The binder, a 118-residue nanobody, covers a patch of loops, strands and a little helix on a phytocyanin domain-containing protein from Marchantiales. This surface combines acidic side chains, a tyrosine and accessible backbone groups.

Target sequence: MESWRKMSSAVLVVMMFIGFSNAFPYQLFHQDLVVGGDAGWRVGYDYKSWGNEVPVRVGDILEFRYTIGEHTLTLLKSREAFDKCDMSDPVEEYEDGDTRIELTKPGWMYFVDAYGDHCDIGVKMAIKVAP

Starting binder sequence: EVQLQASGGGLVQPGGSLRLSCAASGITGTIFRMSWYRQAPGKQREVVATINRKGTINYQDSVEGRFTISRDMAKNTVYLQMNSLKPEDTAVYFCNADIRRRRIDSYWGQGTQVTVSS

Predicted starting complex, target first:
Amino acid sequence: MESWRKMSSAVLVVMMFIGFSNAFPYQLFHQDLVVGGDAGWRVGYDYKSWGNEVPVRVGDILEFRYTIGEHTLTLLKSREAFDKCDMSDPVEEYEDGDTRIELTKPGWMYFVDAYGDHCDIGVKMAIKVAP
Amino acid sequence: EVQLQASGGGLVQPGGSLRLSCAASGITGTIFRMSWYRQAPGKQREVVATINRKGTINYQDSVEGRFTISRDMAKNTVYLQMNSLKPEDTAVYFCNADIRRRRIDSYWGQGTQVTVSS
């Protein structure tokens, strides 16, 4: 409570000095979220619950942290590809171990670990992006 | 059927050099990444160097500056130039290819022994 009030006061002062109109950029209030928190992107974490319970919106950044050579990140086109773990026609593929995804439009996004059987055993996340 | 054929291992003195090669055949789909791993007696297999389809290279810290991974895309072959070899580099070296069809699967070659001793 007390630390929140102190933070809110500093944020209000900065906003007043900037003098923004009703077109205030939402980029100033975006979230940077590590998918899975401290667990990162690994076998055995409940990403279904994370994806359903963590509110995200356009302008937020999702960060996926994983060991190179043990996991990957693949963005799929559809719920069908996601449910079937069919990575034959991906939107994007990443293997850099620390992948940051900016959410640019509302709607469902489908993330899977395309490595081996990881998608089939639950290293996958469907998340709905709010406007 | 995907097959990986590794070669180039041997016995070398400390400070010496070896060049490993690994040719992939029977490829269907997209080679997503090719890698060298090594396994010393009593230890877990560990990644040494990787090169992905975009040409991005990563090295284990202990080999960076001494080892160089490269590839010939026309031959589906990956190389590991190993310079300034140390006794700690003694291990069986394995090549690996990650190939995407419906999903990414790993394929492994037979190991090739590298021994660094005086």

Numbering runs sequentially along each chain and follows no antibody scheme. At the start, the binder's CDR1 and CDR2 loops meet target T72, E93 and E95, while CDR3 reaches target stretches D86 to E93 and A114 to D120. All structures and binding changes here come from computation, not experiment. Each trial edits the parent sequence, meaning the best binder so far.

Trial 1 combines F32V and I104K. Binder F32, in CDR1, rests against target T72, E93 and E95, while binder I104, in CDR3, lies against target T72, A114 and Y115 and forms backbone hydrogen bonds with A114 and G116. The pair yields a binder predicted to grip less firmly than the parent sequence. No reliable bound structure emerges. Lost nonpolar contact may be responsible, at either position.

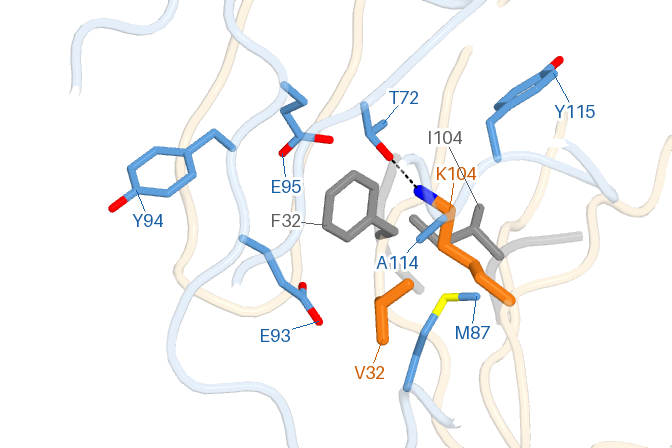
Binder edits F32V and I104K near target T72, E93, E95 and Y115, with old side chains gray, new ones orange and target residues blue. The close-ups each come from a single predicted structure, whose polar contacts are dashed; only those that persist from model to model count as bonds in the text.

Trial 2 makes D98F in CDR3, where the aspartate lies against target Y115. Predicted binding is lower. The binder's placement is uncertain, but a phenyl ring may be too bulky for a site holding a short polar group.

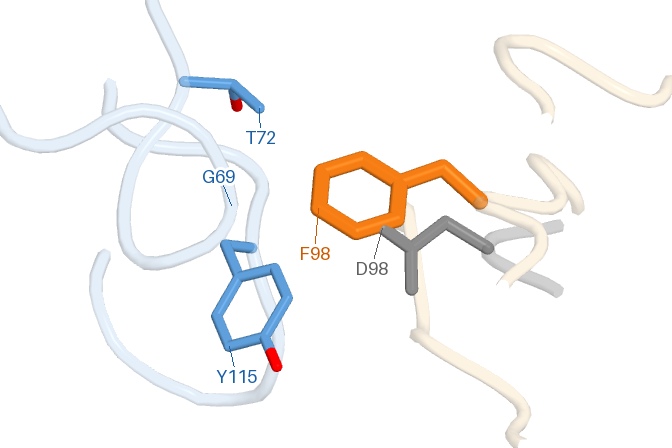
Binder edit D98F with target G69, T72 and Y115.

Trial 3, I104L, shifts the branch point of the side chain touching target T72, A114 and Y115. The modelled interface is plausibly less stable, and its geometry is unresolved. Since leucine matches isoleucine in size and nonpolar character, shape appears to matter here.

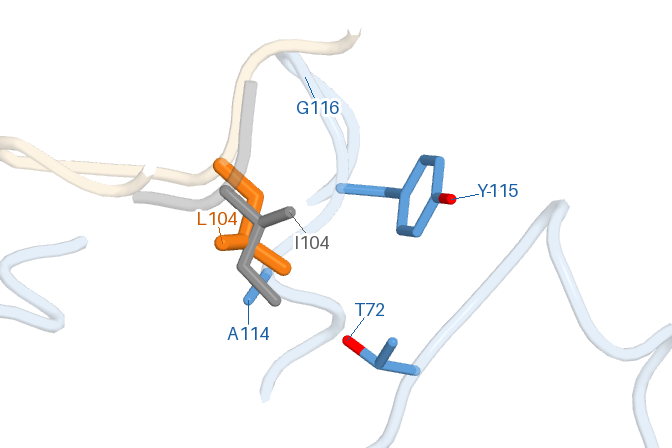
Binder edit I104L with target T72, A114, Y115 and G116.

Trial 4 pairs D98F, beside target Y115, with R102N in CDR3. Binder R102 forms a salt bridge with target D86 and a backbone hydrogen bond with target M87. Once both edits are made, the binder is expected to grip more loosely than the parent sequence. Its contacts cannot be assigned. D98F is unfavorable alone, so the result says little about the asparagine.

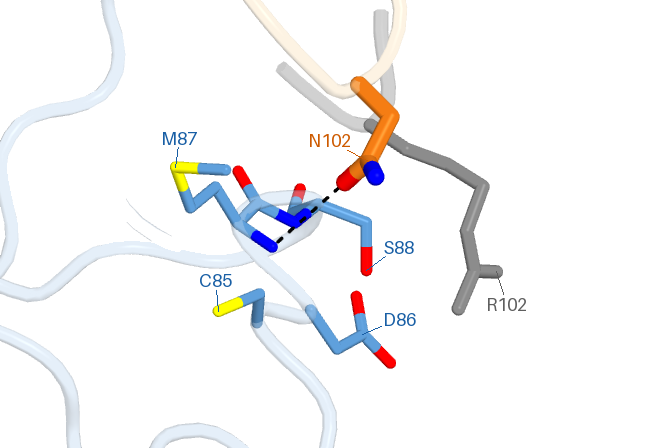
Binder edit R102N with target C85, D86, M87 and S88.

Trial 5 introduces D98Y, R100N and I104F. Binder D98 and I104 both touch target Y115, while R100, in CDR3, forms a salt bridge with target E93, touches P90 and hydrogen-bonds to the S88 backbone. The variant likely binds more loosely, according to the model, and has no dependable placement. Crowding by the rings and loss of the salt bridge are both possible causes.

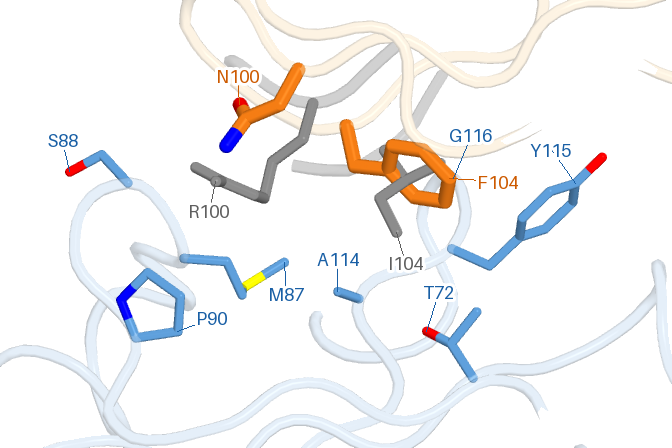
Binder edits I104F and R100N, overlaid on the parent's pose, near target S88, P90, A114 and Y115.

Trial 6 makes R53L in CDR2, replacing an arginine that pairs with target E93. The model expects diminished binding and settles on no clear complex. Leucine can offer this acidic patch neither charge nor side-chain hydrogen bonds, which may explain the decline.

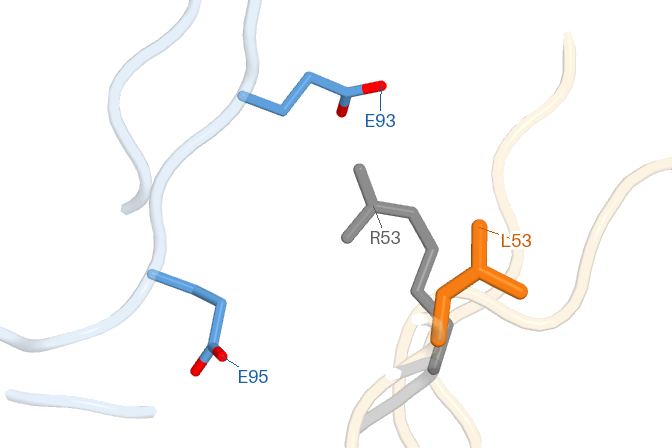
Binder edit R53L with target E93 and E95.

Trial 7, D105S, alters a CDR3 residue that only grazes target G116. It yields a binder predicted to grip less firmly, so the starting design remains the parent sequence. The new arrangement is uncertain, and the slight original contact does not explain the loss.

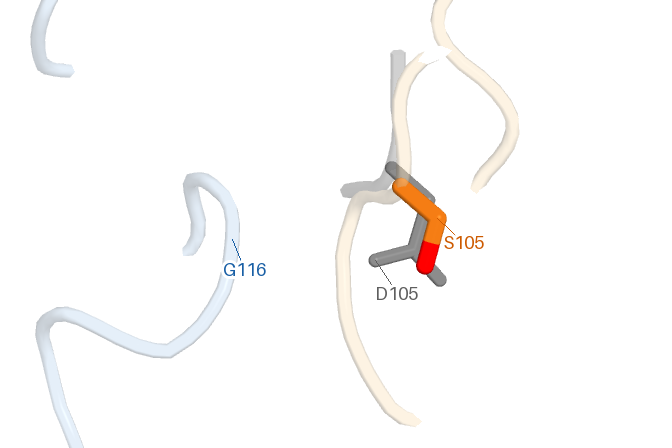
Binder edit D105S with target G116.

Trial 9 is preceded by trial 8, I104S, which puts a small hydroxyl-bearing side chain where isoleucine meets target T72, A114 and Y115. Computed binding is lower, with no trustworthy bound structure. Serine could in principle keep the backbone hydrogen bonds, so lost nonpolar bulk is the likelier cause.

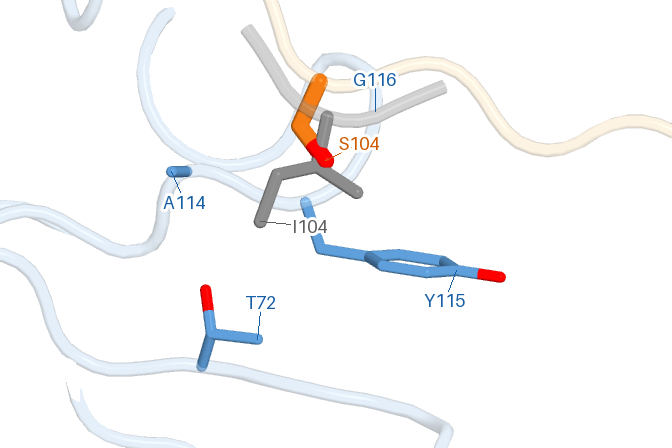
Binder edit I104S, overlaid on the parent's pose, with target T72, A114, Y115 and G116.

Trial 9 combines I57T, R102P and S106T. Binder I57, in CDR2, has no lasting target contact, R102 pairs with target D86, and S106, in CDR3, hydrogen-bonds to target Y115. The modelled interface is plausibly more stable, and this variant becomes the parent sequence. P102 gives up the salt bridge and rests on target M87 and S88, T106 only brushes target Y115, and T57 still makes no steady contact. Binder R103 gains a hydrogen bond to the target G116 backbone, while binder R100 releases target S88 and P90. Proline may stiffen the loop usefully, but no edit can be credited separately.

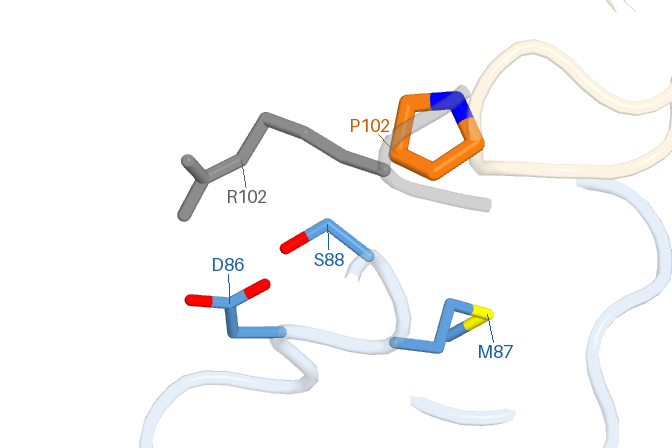
Binder edit R102P with target D86, M87 and S88.

Trial 10 makes R100Y and I104A. Binder R100 now touches target M87 and E93, bonding to the former's backbone and the latter's carboxylate, and I104 still lies against target T72, A114 and Y115. With these edits, the binder is expected to grip far more loosely than the parent sequence. No clear complex results. Removing a charge pair and nonpolar bulk together probably weakens the hold of CDR3.

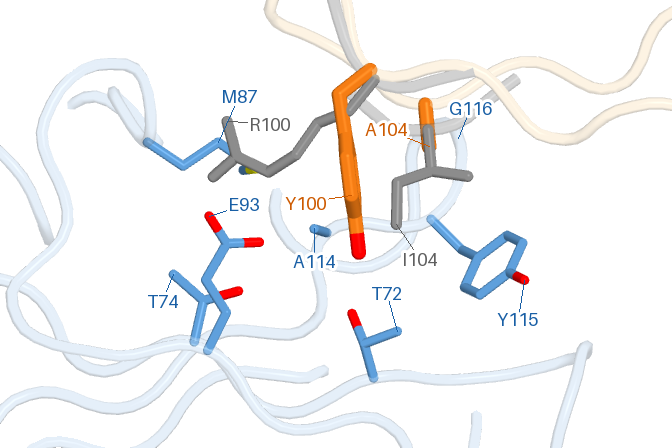
Binder edits R100Y and I104A, overlaid on the parent's pose, near target M87, E93, A114 and Y115.

Trial 11 makes R53S, at an arginine that now forms a salt bridge with target E95. The binder likely binds tighter, by prediction, and the edit is carried forward. S53 has no persistent contact, but binder R33, in CDR1, takes up a salt bridge with target E95, and binder F32 gains contact with target Y115. Binder R100 loses its contacts with target M87 and its packing against E93. A small polar residue may leave room for R33 while suiting the acidic surroundings better than leucine, although leucine was tried in a different parent sequence.

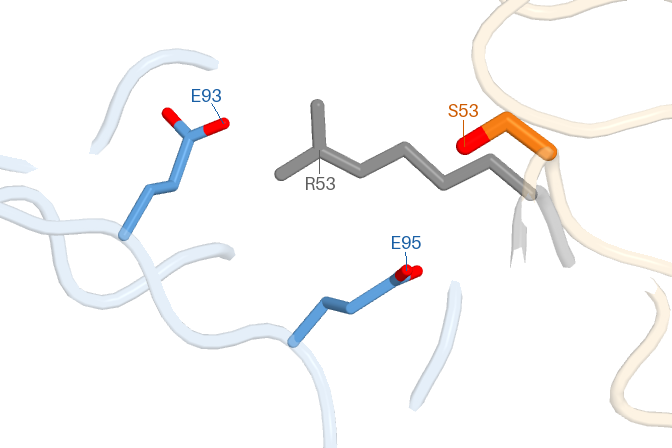
Binder edit R53S with target E93 and E95.

Trial 12, D98E, lengthens a side chain that now both touches and hydrogen-bonds to target Y115. The model expects greatly diminished binding and cannot place the binder reliably. Because the charge is unchanged, the reach of the carboxylate seems to be what counts.

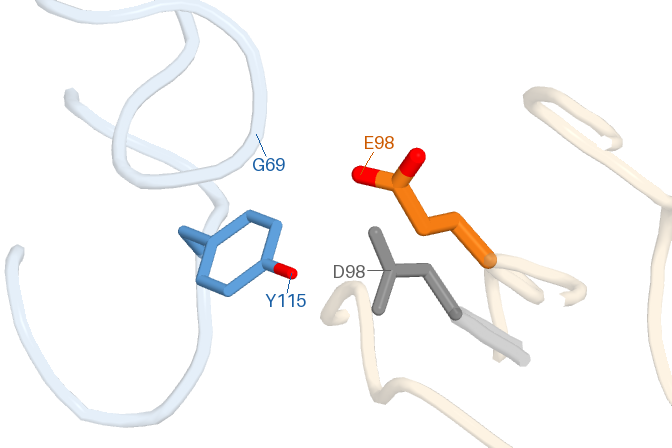
Binder edit D98E with target G69 and Y115.

Trial 13 combines N52G and P102N. Binder N52, in CDR2, touches and hydrogen-bonds to target E95, and P102 rests on target M87 and S88. The pair yields a binder predicted to grip more firmly, which becomes the parent sequence. N102 hydrogen-bonds to the backbone of target C85, M87 and S88 and lies against M87. G52 hardly meets target E95, but binder S53 now bonds to it through both backbone and side chain. Binder R100 regains its bond to the target M87 backbone, while binder R103 loses one to target C85. Glycine may let CDR2 approach more closely, and the new amide may suit the target loop, but their shares cannot be separated.

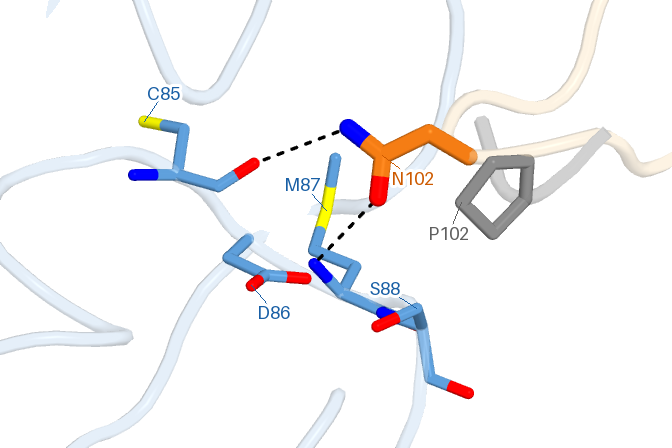
Binder edit P102N with target C85, D86, M87 and S88.

Trial 14, N102I, replaces the amide bonded to the backbone of target C85, M87 and S88. Predicted binding is much lower. The new contacts are unknown, but isoleucine's side chain cannot form hydrogen bonds, and unlike proline it offers no ring to constrain the loop, which may account for the drop.

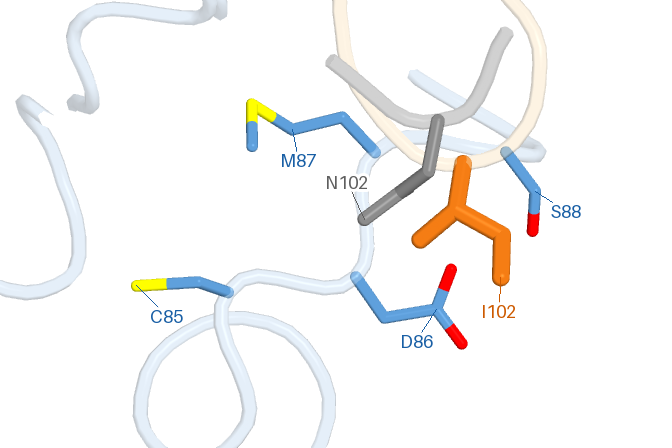
Binder edit N102I with target C85, D86, M87 and S88.

Trial 15, N102R, exchanges the same backbone-bonding amide for the original arginine. The modelled interface is plausibly far less stable, with no well-defined geometry. Any renewed pairing with target D86 apparently cannot replace the fit of a short amide in this parent sequence.

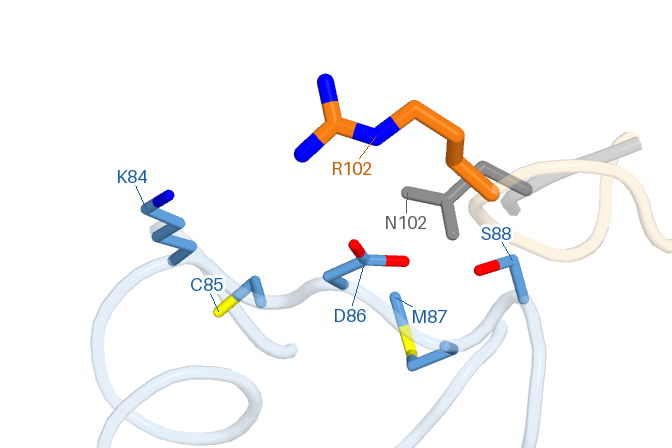
Binder edit N102R with target K84 through S88.

Trial 16, S53A, removes a hydroxyl that bonds to target E95. Once it is made, the binder is expected to grip more loosely than the parent sequence. A53 keeps the backbone hydrogen bond to target E95, so the missing side-chain bond is the likely cost.

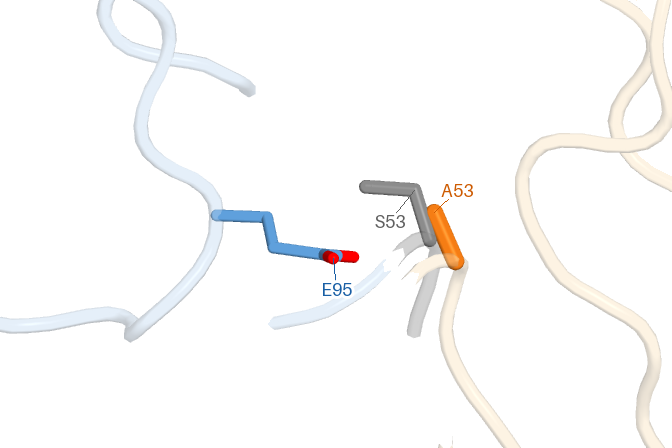
Binder edit S53A with target E95.

Trial 17 introduces F32L, D98E and I104T. Binder F32 covers target T72, E93 and E95, D98 bonds to target Y115, and I104 sits against target A114 and Y115. In the model, the variant likely binds far more loosely, and its position is unresolved. D98E alone caused a large predicted loss earlier and may suffice here, leaving the roles of the other edits open.

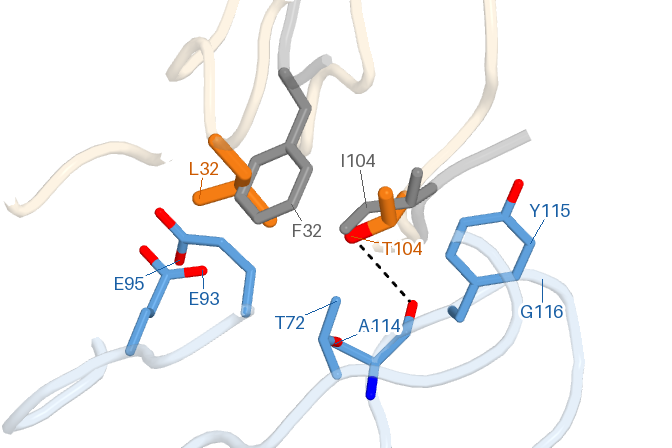
Binder edits I104T and F32L near target T72, E93, E95, A114 and Y115.

Trial 18 pairs G52N with I104E. Binder G52 skims target E95, while I104 touches target A114 and Y115 and bonds to the backbone of A114 and G116. The model expects sharply diminished binding and gives no dependable structure. A carboxylate probably suits the nonpolar contact poorly, and asparagine may disturb the bonds of neighboring binder S53, but neither effect is isolated.

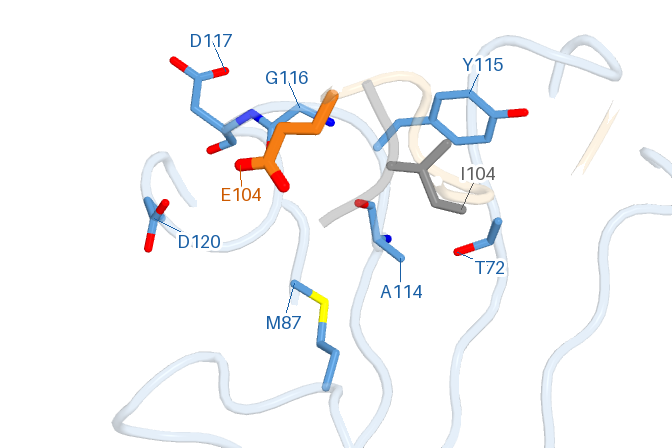
Binder edit I104E, overlaid on the parent's pose, near target A114, Y115, G116, D117 and D120.

The best design is the trial 13 variant, which carries N52G, R53S, I57T, R102N and S106T relative to the start and is predicted to bind far better.

Final binder sequence: EVQLQASGGGLVQPGGSLRLSCAASGITGTIFRMSWYRQAPGKQREVVATIGSKGTTNYQDSVEGRFTISRDMAKNTVYLQMNSLKPEDTAVYFCNADIRRNRIDTYWGQGTQVTVSS

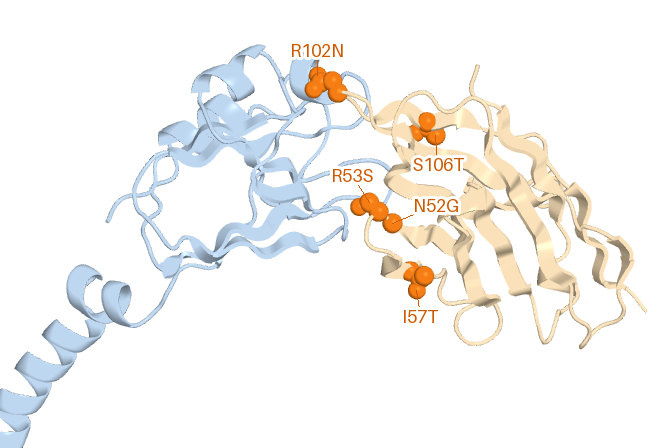
The whole final complex, with the target pale blue, the binder pale orange and side chains that differ from the start as orange spheres.

Against this target, the predictions favor a closely fitted CDR3: isoleucine at binder position 104 against target A114 and Y115, aspartate at 98 bonding to target Y115, and asparagine at 102 engaging the backbone of target C85, M87 and S88. Binder R100 and R103 supply salt bridges to target E93 and D120. Around target E95, the favored arrangement has binder F32 for packing, R33 for charge pairing and a small hydroxyl-bearing residue at 53, next to glycine at 52. Support for binder F32, R33, G52, R100 and R103 rests on contacts or combined edits, and the threonines at 57 and 106 have no demonstrated role of their own.

The predictions disfavor longer or aromatic side chains at binder position 98, reshaped or small polar ones at 104, leucine or alanine at 53, serine at 105, and isoleucine or arginine in place of N102. Although the surface is acidic, they do not reward arginine everywhere: at 53 and 102, they favor short polar side chains that can form well-placed hydrogen bonds.